The target was methylglyoxal synthase from a Chloroflexota bacterium.

Target sequence: MDAMESPKPLRIALISHDPQKQAMREWAVWNRGLLSRARICATGHTGKIVAEATGLEVRLLLPGPMGGDAQIAAMIAHKELDLVVFFWDPLGTQPHAADVRSLIRLAVLHDVAIACNRRTADLLVTSTMLGETGGVPASPIA

Starting binder sequence: SAEFIYYMLKFFYDNAESYGGLEGLIEFLKEQLEEIKGKEEYAENRKYLEAVIILLEIIAEMEREQ

Predicted complex (target, then binder):
Amino acid sequence: MDAMESPKPLRIALISHDPQKQAMREWAVWNRGLLSRARICATGHTGKIVAEATGLEVRLLLPGPMGGDAQIAAMIAHKELDLVVFFWDPLGTQPHAADVRSLIRLAVLHDVAIACNRRTADLLVTSTMLGETGGVPASPIA
Amino acid sequence: SAEFIYYMLKFFYDNAESYGGLEGLIEFLKEQLEEIKGKEEYAENRKYLEAVIILLEIIAEMEREQ
Repeated sequence: MDAMESPKPLRIALISHDPQKQAMREWAVWNRGLLSRARICATGHTGKIVAEATGLEVRLLLPGPMGGDAQIAAMIAHKELDLVVFFWDPLGTQPHAADVRSLIRLAVLHDVAIACNRRTADLLVTSTMLGETGGVPASPIA
Repeated sequence: SAEFIYYMLKFFYDNAESYGGLEGLIEFLKEQLEEIKGKEEYAENRKYLEAVIILLEIIAEMEREQ
């Protein structure tokens, strides 16, 4: 155990389709206190909206269609994320947006927590960020 | 790192149809690269996109030779 003796901040990636950006903004503002203890990255447009609305430090990835989605996919595969909050649009498609299926499949494959709606995101952030479990434990695989 | 670039490349390549094929994807990414050129907030991440574009161009050339 090296510099890991102190609790590490939760590593959260934020991504949203355009119709969901207001929901993401509202979710981030509602949870600002808890998110202030996390290490946050986001696709460029989502990240700018969240940073502006909350005043929190947000590491900007590329805008989603310009590679931000690909960056999140790579972070999932590299085990660099504890939680992905991905508010995708169930009623339409973006012409150059990452395949929603691809990001969800990667999260499943690499056992990374993913929330695709506000209720799930609230539950995950409240439970893990309040310290009731001491972090996001990984279930052992037998 | 090279592994990070590999996963970005794979993500784009597997979704190339959404951009009108591999060459459409390359053209789109080059146009977007110009849009973010000079924006400090993307300077570090731009390097990954540049590397991915180069690799996609190599793949496109190999496919045209078939």

All structures were computed, and whether a substitution strengthened, weakened or maintained binding was likewise decided by calculation, not measurement.

Step 1 made E3→T and F4→L in the binder's first helix, and computed binding stayed about level. Neither this variant nor the starting design could be placed reliably on the target, so there were no contacts to compare. The starting design remained the incumbent, the best design so far.

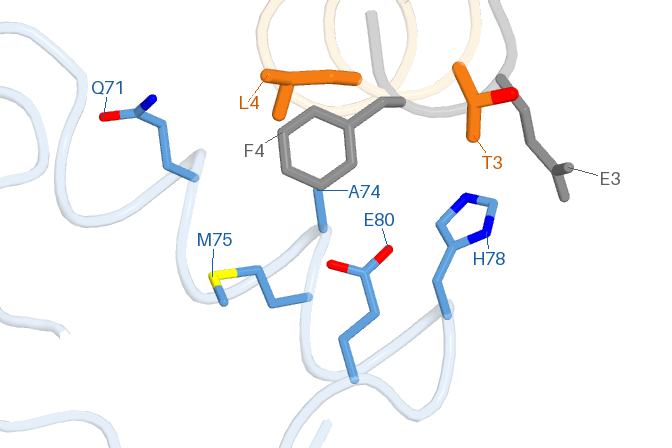
E3→T and F4→L near target M75 and H78, with old side chains in gray, new ones in orange and target residues in blue. Dashes in these pictures mark polar contacts in a single prediction; some don't hold up in repeat predictions, and the text doesn't count them.

Step 2 combined F11→L and F12→Y in helix 1 with N45→Q in helix 3. The variant was predicted to bind more weakly and was dropped. Its position on the target was uncertain, so contacts could not explain the loss.

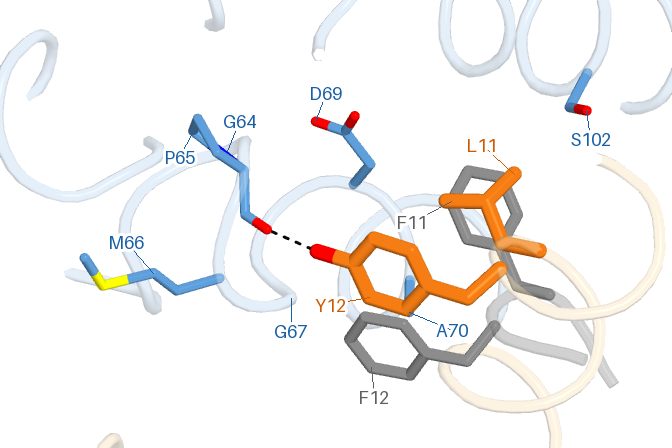
F11→L and F12→Y with target M66, D69, A70 and S102.

In step 3, E3→L and F4→L, together with L29→V in helix 2, left predicted binding essentially unchanged. Trading a charge for a hydrophobic side chain and shrinking two others produced no dependable binding mode, and the incumbent stood.

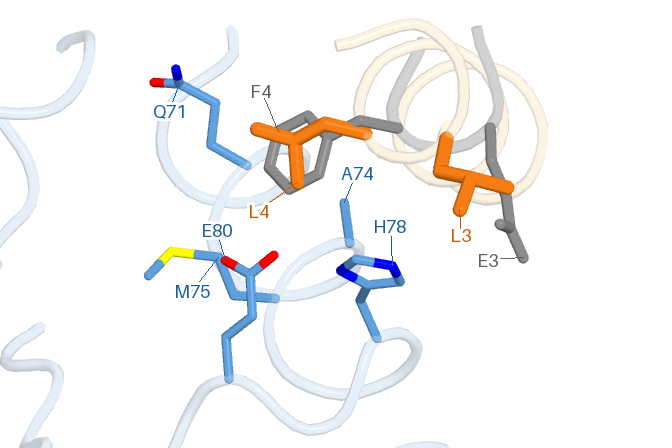
E3→L and F4→L with target A74, M75 and H78.

Step 4 tried F4→S and M8→S, with little effect on computed binding. Two large hydrophobic side chains on helix 1 became small and polar, but there was no well-defined interface in which to judge them. Neither was kept.

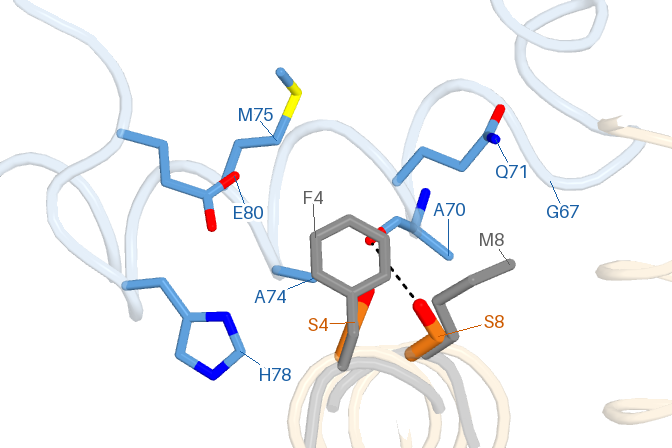
F4→S and M8→S with target A70, Q71, A74 and M75.

E41→K, in step 5, was predicted to be roughly neutral. This charge reversal in helix 3 left the docking unresolved and was not carried forward.

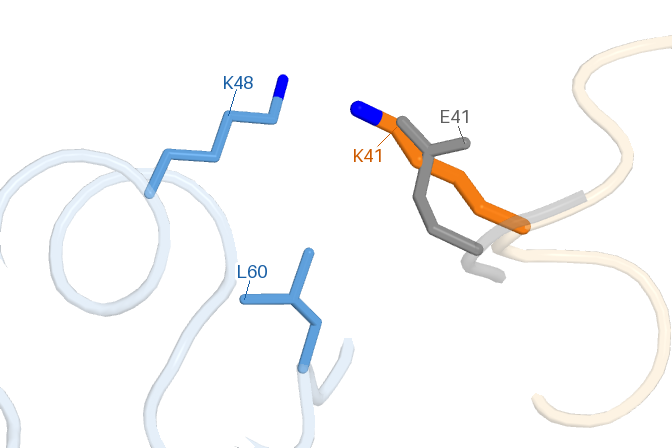
E41→K with target K48 and L60.

Step 6 introduced N45→F, and computed binding went down. An aromatic ring replaced a small amide in helix 3, though without a trustworthy model of the complex the cause was unclear. The incumbent kept N45.

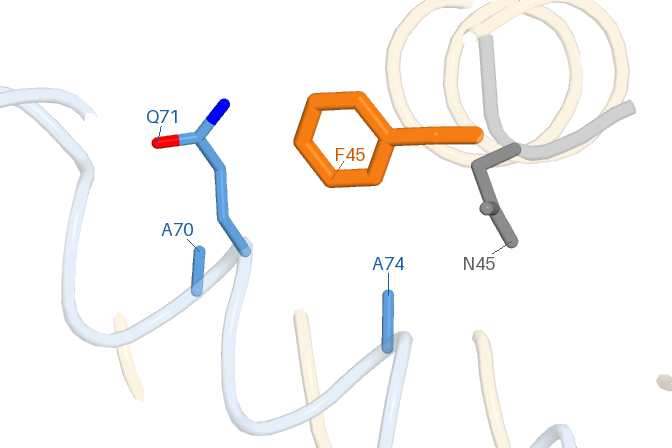
N45→F with target A70, Q71 and A74, the old binder superimposed on the new pose.

Step 7 paired N15→Q with S18→G and made no real difference to predicted binding. Lengthening one polar side chain of helix 1 and removing another did not settle the binder on the target, and both were discarded.

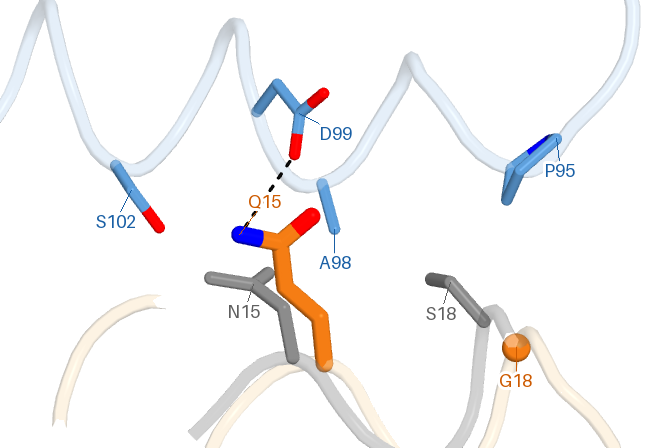
N15→Q and S18→G with target P95, A98, D99 and S102.

With E41→R in step 8, computed binding held about steady. Arginine, like lysine before it, gave no reliable placement, so E41 stayed.

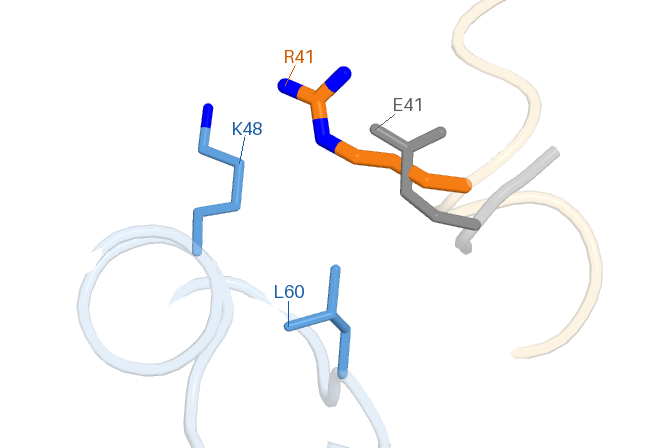
E41→R with target K48 and L60.

Step 9, E3→Q, was predicted to leave binding much as it was. Removing the negative charge while keeping the side chain's shape did not define an interface, and the starting design was still the incumbent.

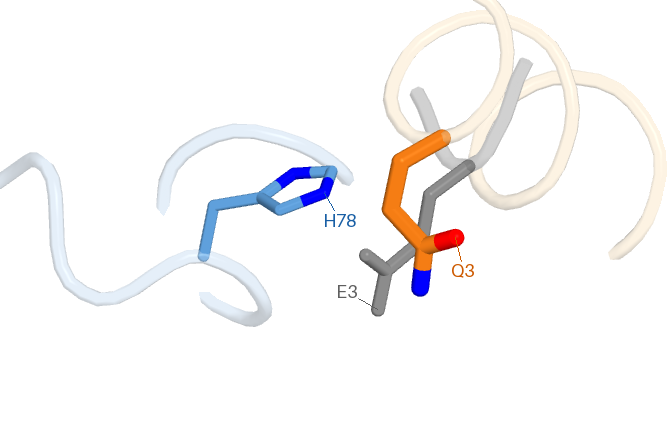
E3→Q with target H78.

Step 10 made Y7→D and F12→L in helix 1 and was predicted to improve binding greatly. For the first time the binder took up a well-defined position. D7 lay against target A74 and hydrogen-bonded to target H78, while L12 rested on target A70. Alanines leave a helix surface flat, so smaller side chains may have let the two helices approach more closely, and aspartate is a good partner for a histidine ring. The substitutions came together, so neither could be credited alone. The variant became the incumbent.

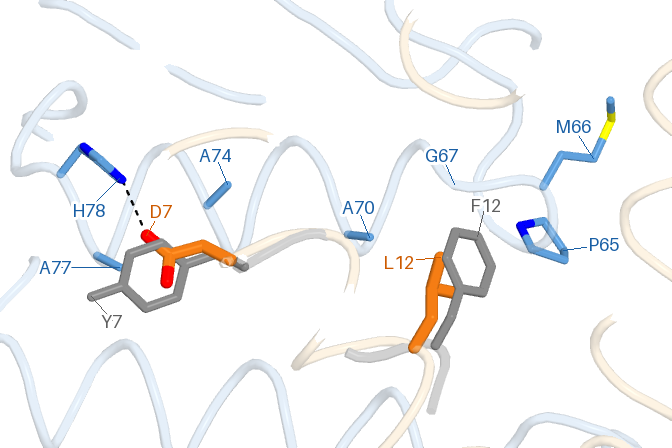
Y7→D and F12→L with target M66, A70, A74 and H78.

Step 11 brought E3→R, I36→L and R46→V, one in each helix, and computed binding again went up sharply. E3 had only grazed target H78, whereas R3 lay against it. I36 had touched target M66, and L36 reached P63 as well, covering more of that hydrophobic loop. Position 46 just brushed target L62 both before and after.

Elsewhere, binder F4 gained contact with H78, binder N15 hydrogen-bonded to the backbone of target D99, and binder S18 formed a backbone-to-backbone hydrogen bond with target H96. The gain may therefore have reflected better seating of the whole binder. All three substitutions were carried forward.

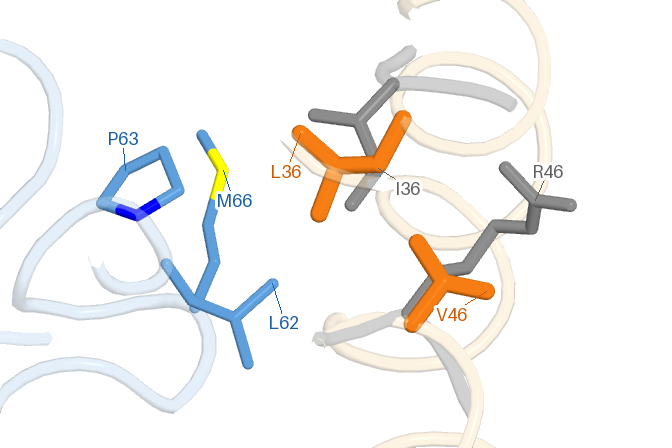
I36→L and R46→V with target L62, P63 and M66.

In step 12, R3→K, N15→V and N45→S were predicted to impair binding severely. The binder lost its defined position. In the incumbent, R3 had leaned on target H78, and N15 had hydrogen-bonded to target S102 and the D99 backbone. N45 had touched target L62 and Q71 and hydrogen-bonded to Q71 and the L60 backbone. Valine's side chain cannot form hydrogen bonds and serine has less reach than asparagine, so the asparagine replacements were plausible causes, though neither was isolated. The variant was rejected.

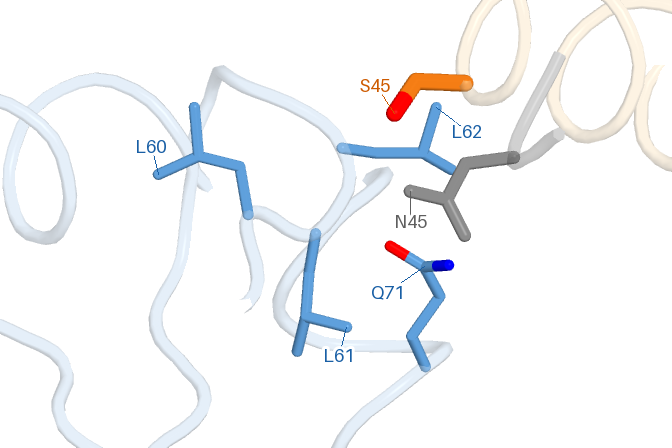
N45→S with target L60, L61, L62 and Q71.

Step 13 trimmed helix 3 with I59→V, and predicted binding hardly moved. Neither side chain made lasting contact with the target. Binder F4 picked up a contact with target Q71 while N45 stopped resting against it, and the backbone bond between binder S18 and target H96 disappeared. These shifts had no apparent net effect, and I59 was retained.

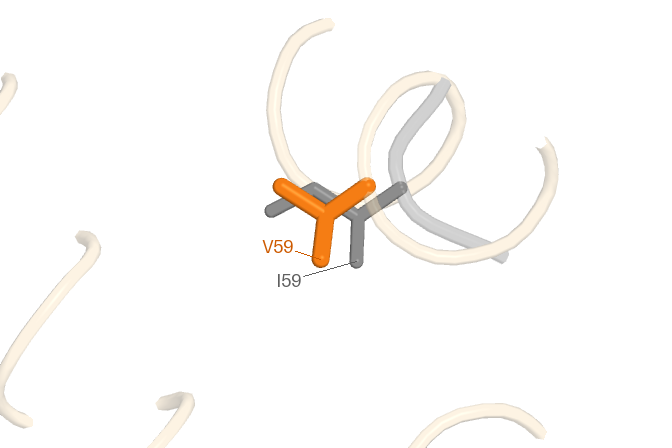
I59→V, with no target residue close enough to be drawn.

R3→N, in step 14, was predicted to preserve binding. Arginine's packing against target H78 gave way to a backbone hydrogen bond with the same residue, and the S18 bond to the H96 backbone was again lost. A long, positive side chain thus appeared dispensable at position 3, which suggested that the other substitutions had mattered more in steps 11 and 12. The incumbent kept R3.

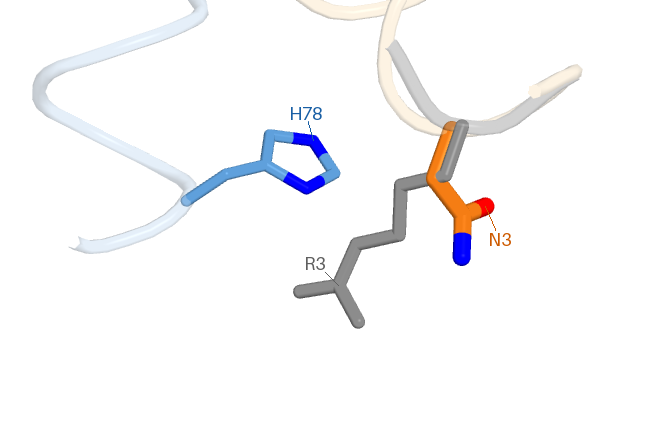
R3→N with target H78.

Step 15 made Q32→A in helix 2, and the variant was predicted to bind more tightly. Both glutamine and alanine touched target M66, and the only other difference was that binder N45 no longer packed against target Q71. The contacts alone did not explain the gain. A methyl group may suit the nonpolar methionine better than a flexible amide does, and alanine also favors helix formation. This design became the incumbent.

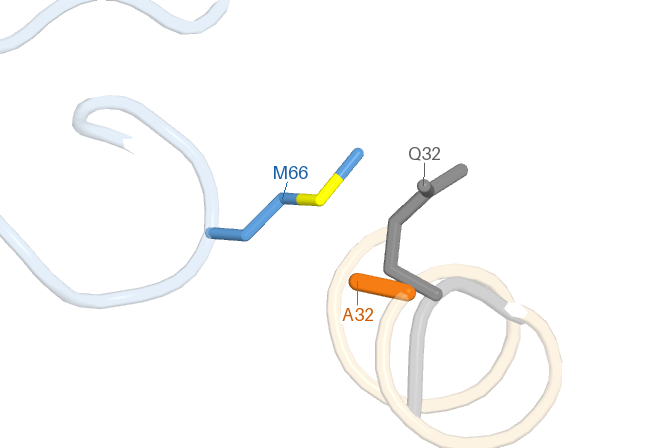
Q32→A with target M66.

Step 16 placed E35→R and L36→D in helix 2, and computed binding fell steeply. E35 had made glancing contact with target M66, while R35 made no consistent contact. D36 still touched M66 but lacked leucine's contact with target P63. Binder F28 also lost M66, and new packing of binder L49 on M66 and N45 on Q71 did not compensate. A carboxylate is costly to bury against methionine, which made D36 the likelier cause, although it was not tested alone. Both substitutions were dropped.

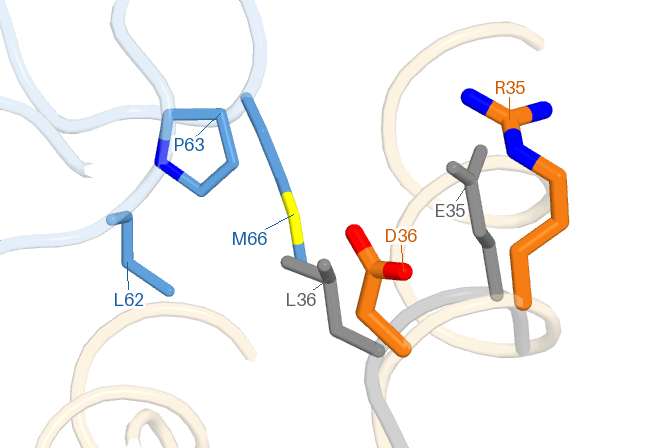
E35→R and L36→D with target L62, P63 and M66.

For F4→V in step 17, predicted binding was about the same. The phenylalanine had spread across target A74, M75 and H78, whereas valine only skimmed A74 and H78. Losing that packing at so little cost suggested that this end of helix 1 contributed modestly. F4 stayed.

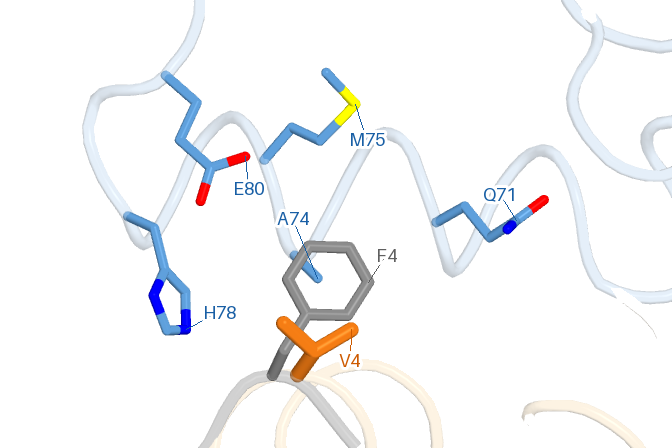
F4→V with target A74, M75 and H78.

Step 18 combined F11→T, S18→T and F28→L and was predicted to weaken binding drastically. The complex could no longer be modelled with confidence. F11 had sat between two target helices, touching D69, A70 and A73 on one, S102, L103 and L106 on the other, and A98 in the neighboring loop. F28 had covered target P65, M66 and H96, and S18 had hydrogen-bonded to the backbone of target A97. Threonine is probably too small and polar to fill the F11 site, but the other two substitutions may have shared in the loss. The incumbent was unchanged.

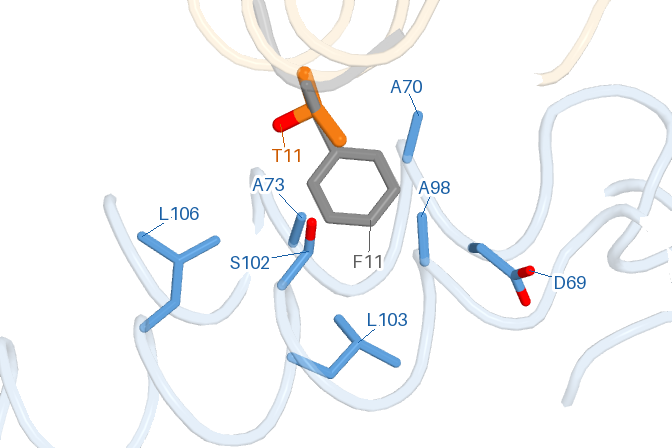
F11→T with target D69, A70, A73, L103 and L106.

Step 19 tested F11→Y, which left computed binding nearly unchanged. Tyrosine kept the phenylalanine's contacts with the target except for A98. The site seemed to accept either aromatic ring, with no evident benefit from the hydroxyl, and F11 was retained.

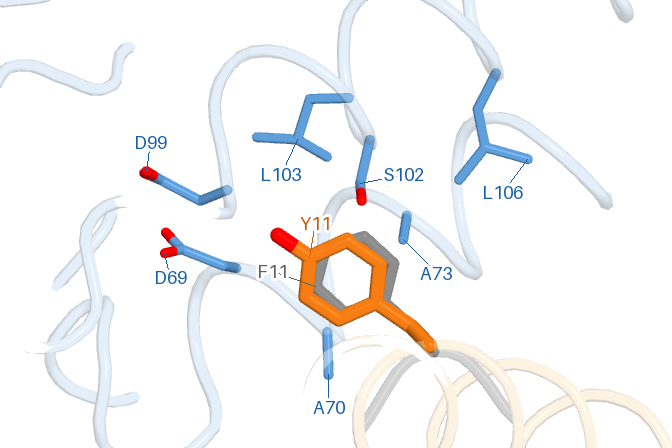
F11→Y with target D69, A70, A73, S102, L103 and L106.

The best design overall was the incumbent from step 15, carrying E3→R, Y7→D, F12→L, Q32→A, I36→L and R46→V. It had a confidently modelled interface and was predicted to bind far more tightly than the starting design.

Final binder sequence: SARFIYDMLKFLYDNAESYGGLEGLIEFLKEALEELKGKEEYAENVKYLEAVIILLEIIAEMEREQ

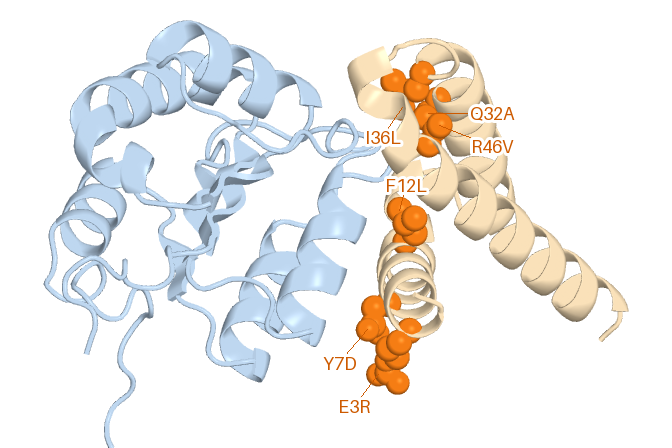
The whole final complex, with the target in pale blue, the binder in pale orange and side chains that differ from the start as orange spheres.

The predictions favored a binder that covered two mainly hydrophobic areas of the target. One was the helical surface around A70, A73, A74, L103 and L106. It took an aromatic ring at binder position 11, either phenylalanine or tyrosine, with M8 and L12 alongside and D7 hydrogen-bonding to target H78. Aspartate at 7 and leucine at 12 were jointly preferred to the original aromatics. The other was the target loop from L62 to M66, met by nonpolar side chains at binder F28, L29, A32 and L36 and by the ring of Y42. Alanine was favored over glutamine at 32.

Polar contacts surrounded these areas in the best model. Binder N15 bonded to target D99 and S102, N45 to L60 and Q71, S18 to the A97 backbone, and Y19 to the backbone of P65 and H96. Binder E41 formed a salt bridge with target K48, though its contribution was never tested once the interface had formed. Positions 3, 4 and 59 tolerated the single substitutions tried there. On evidence from combined substitutions, the predictions argued against putting a negative charge at 36 beside target M66, shrinking the aromatics at 11 and 28, or giving up the asparagines at 15 and 45.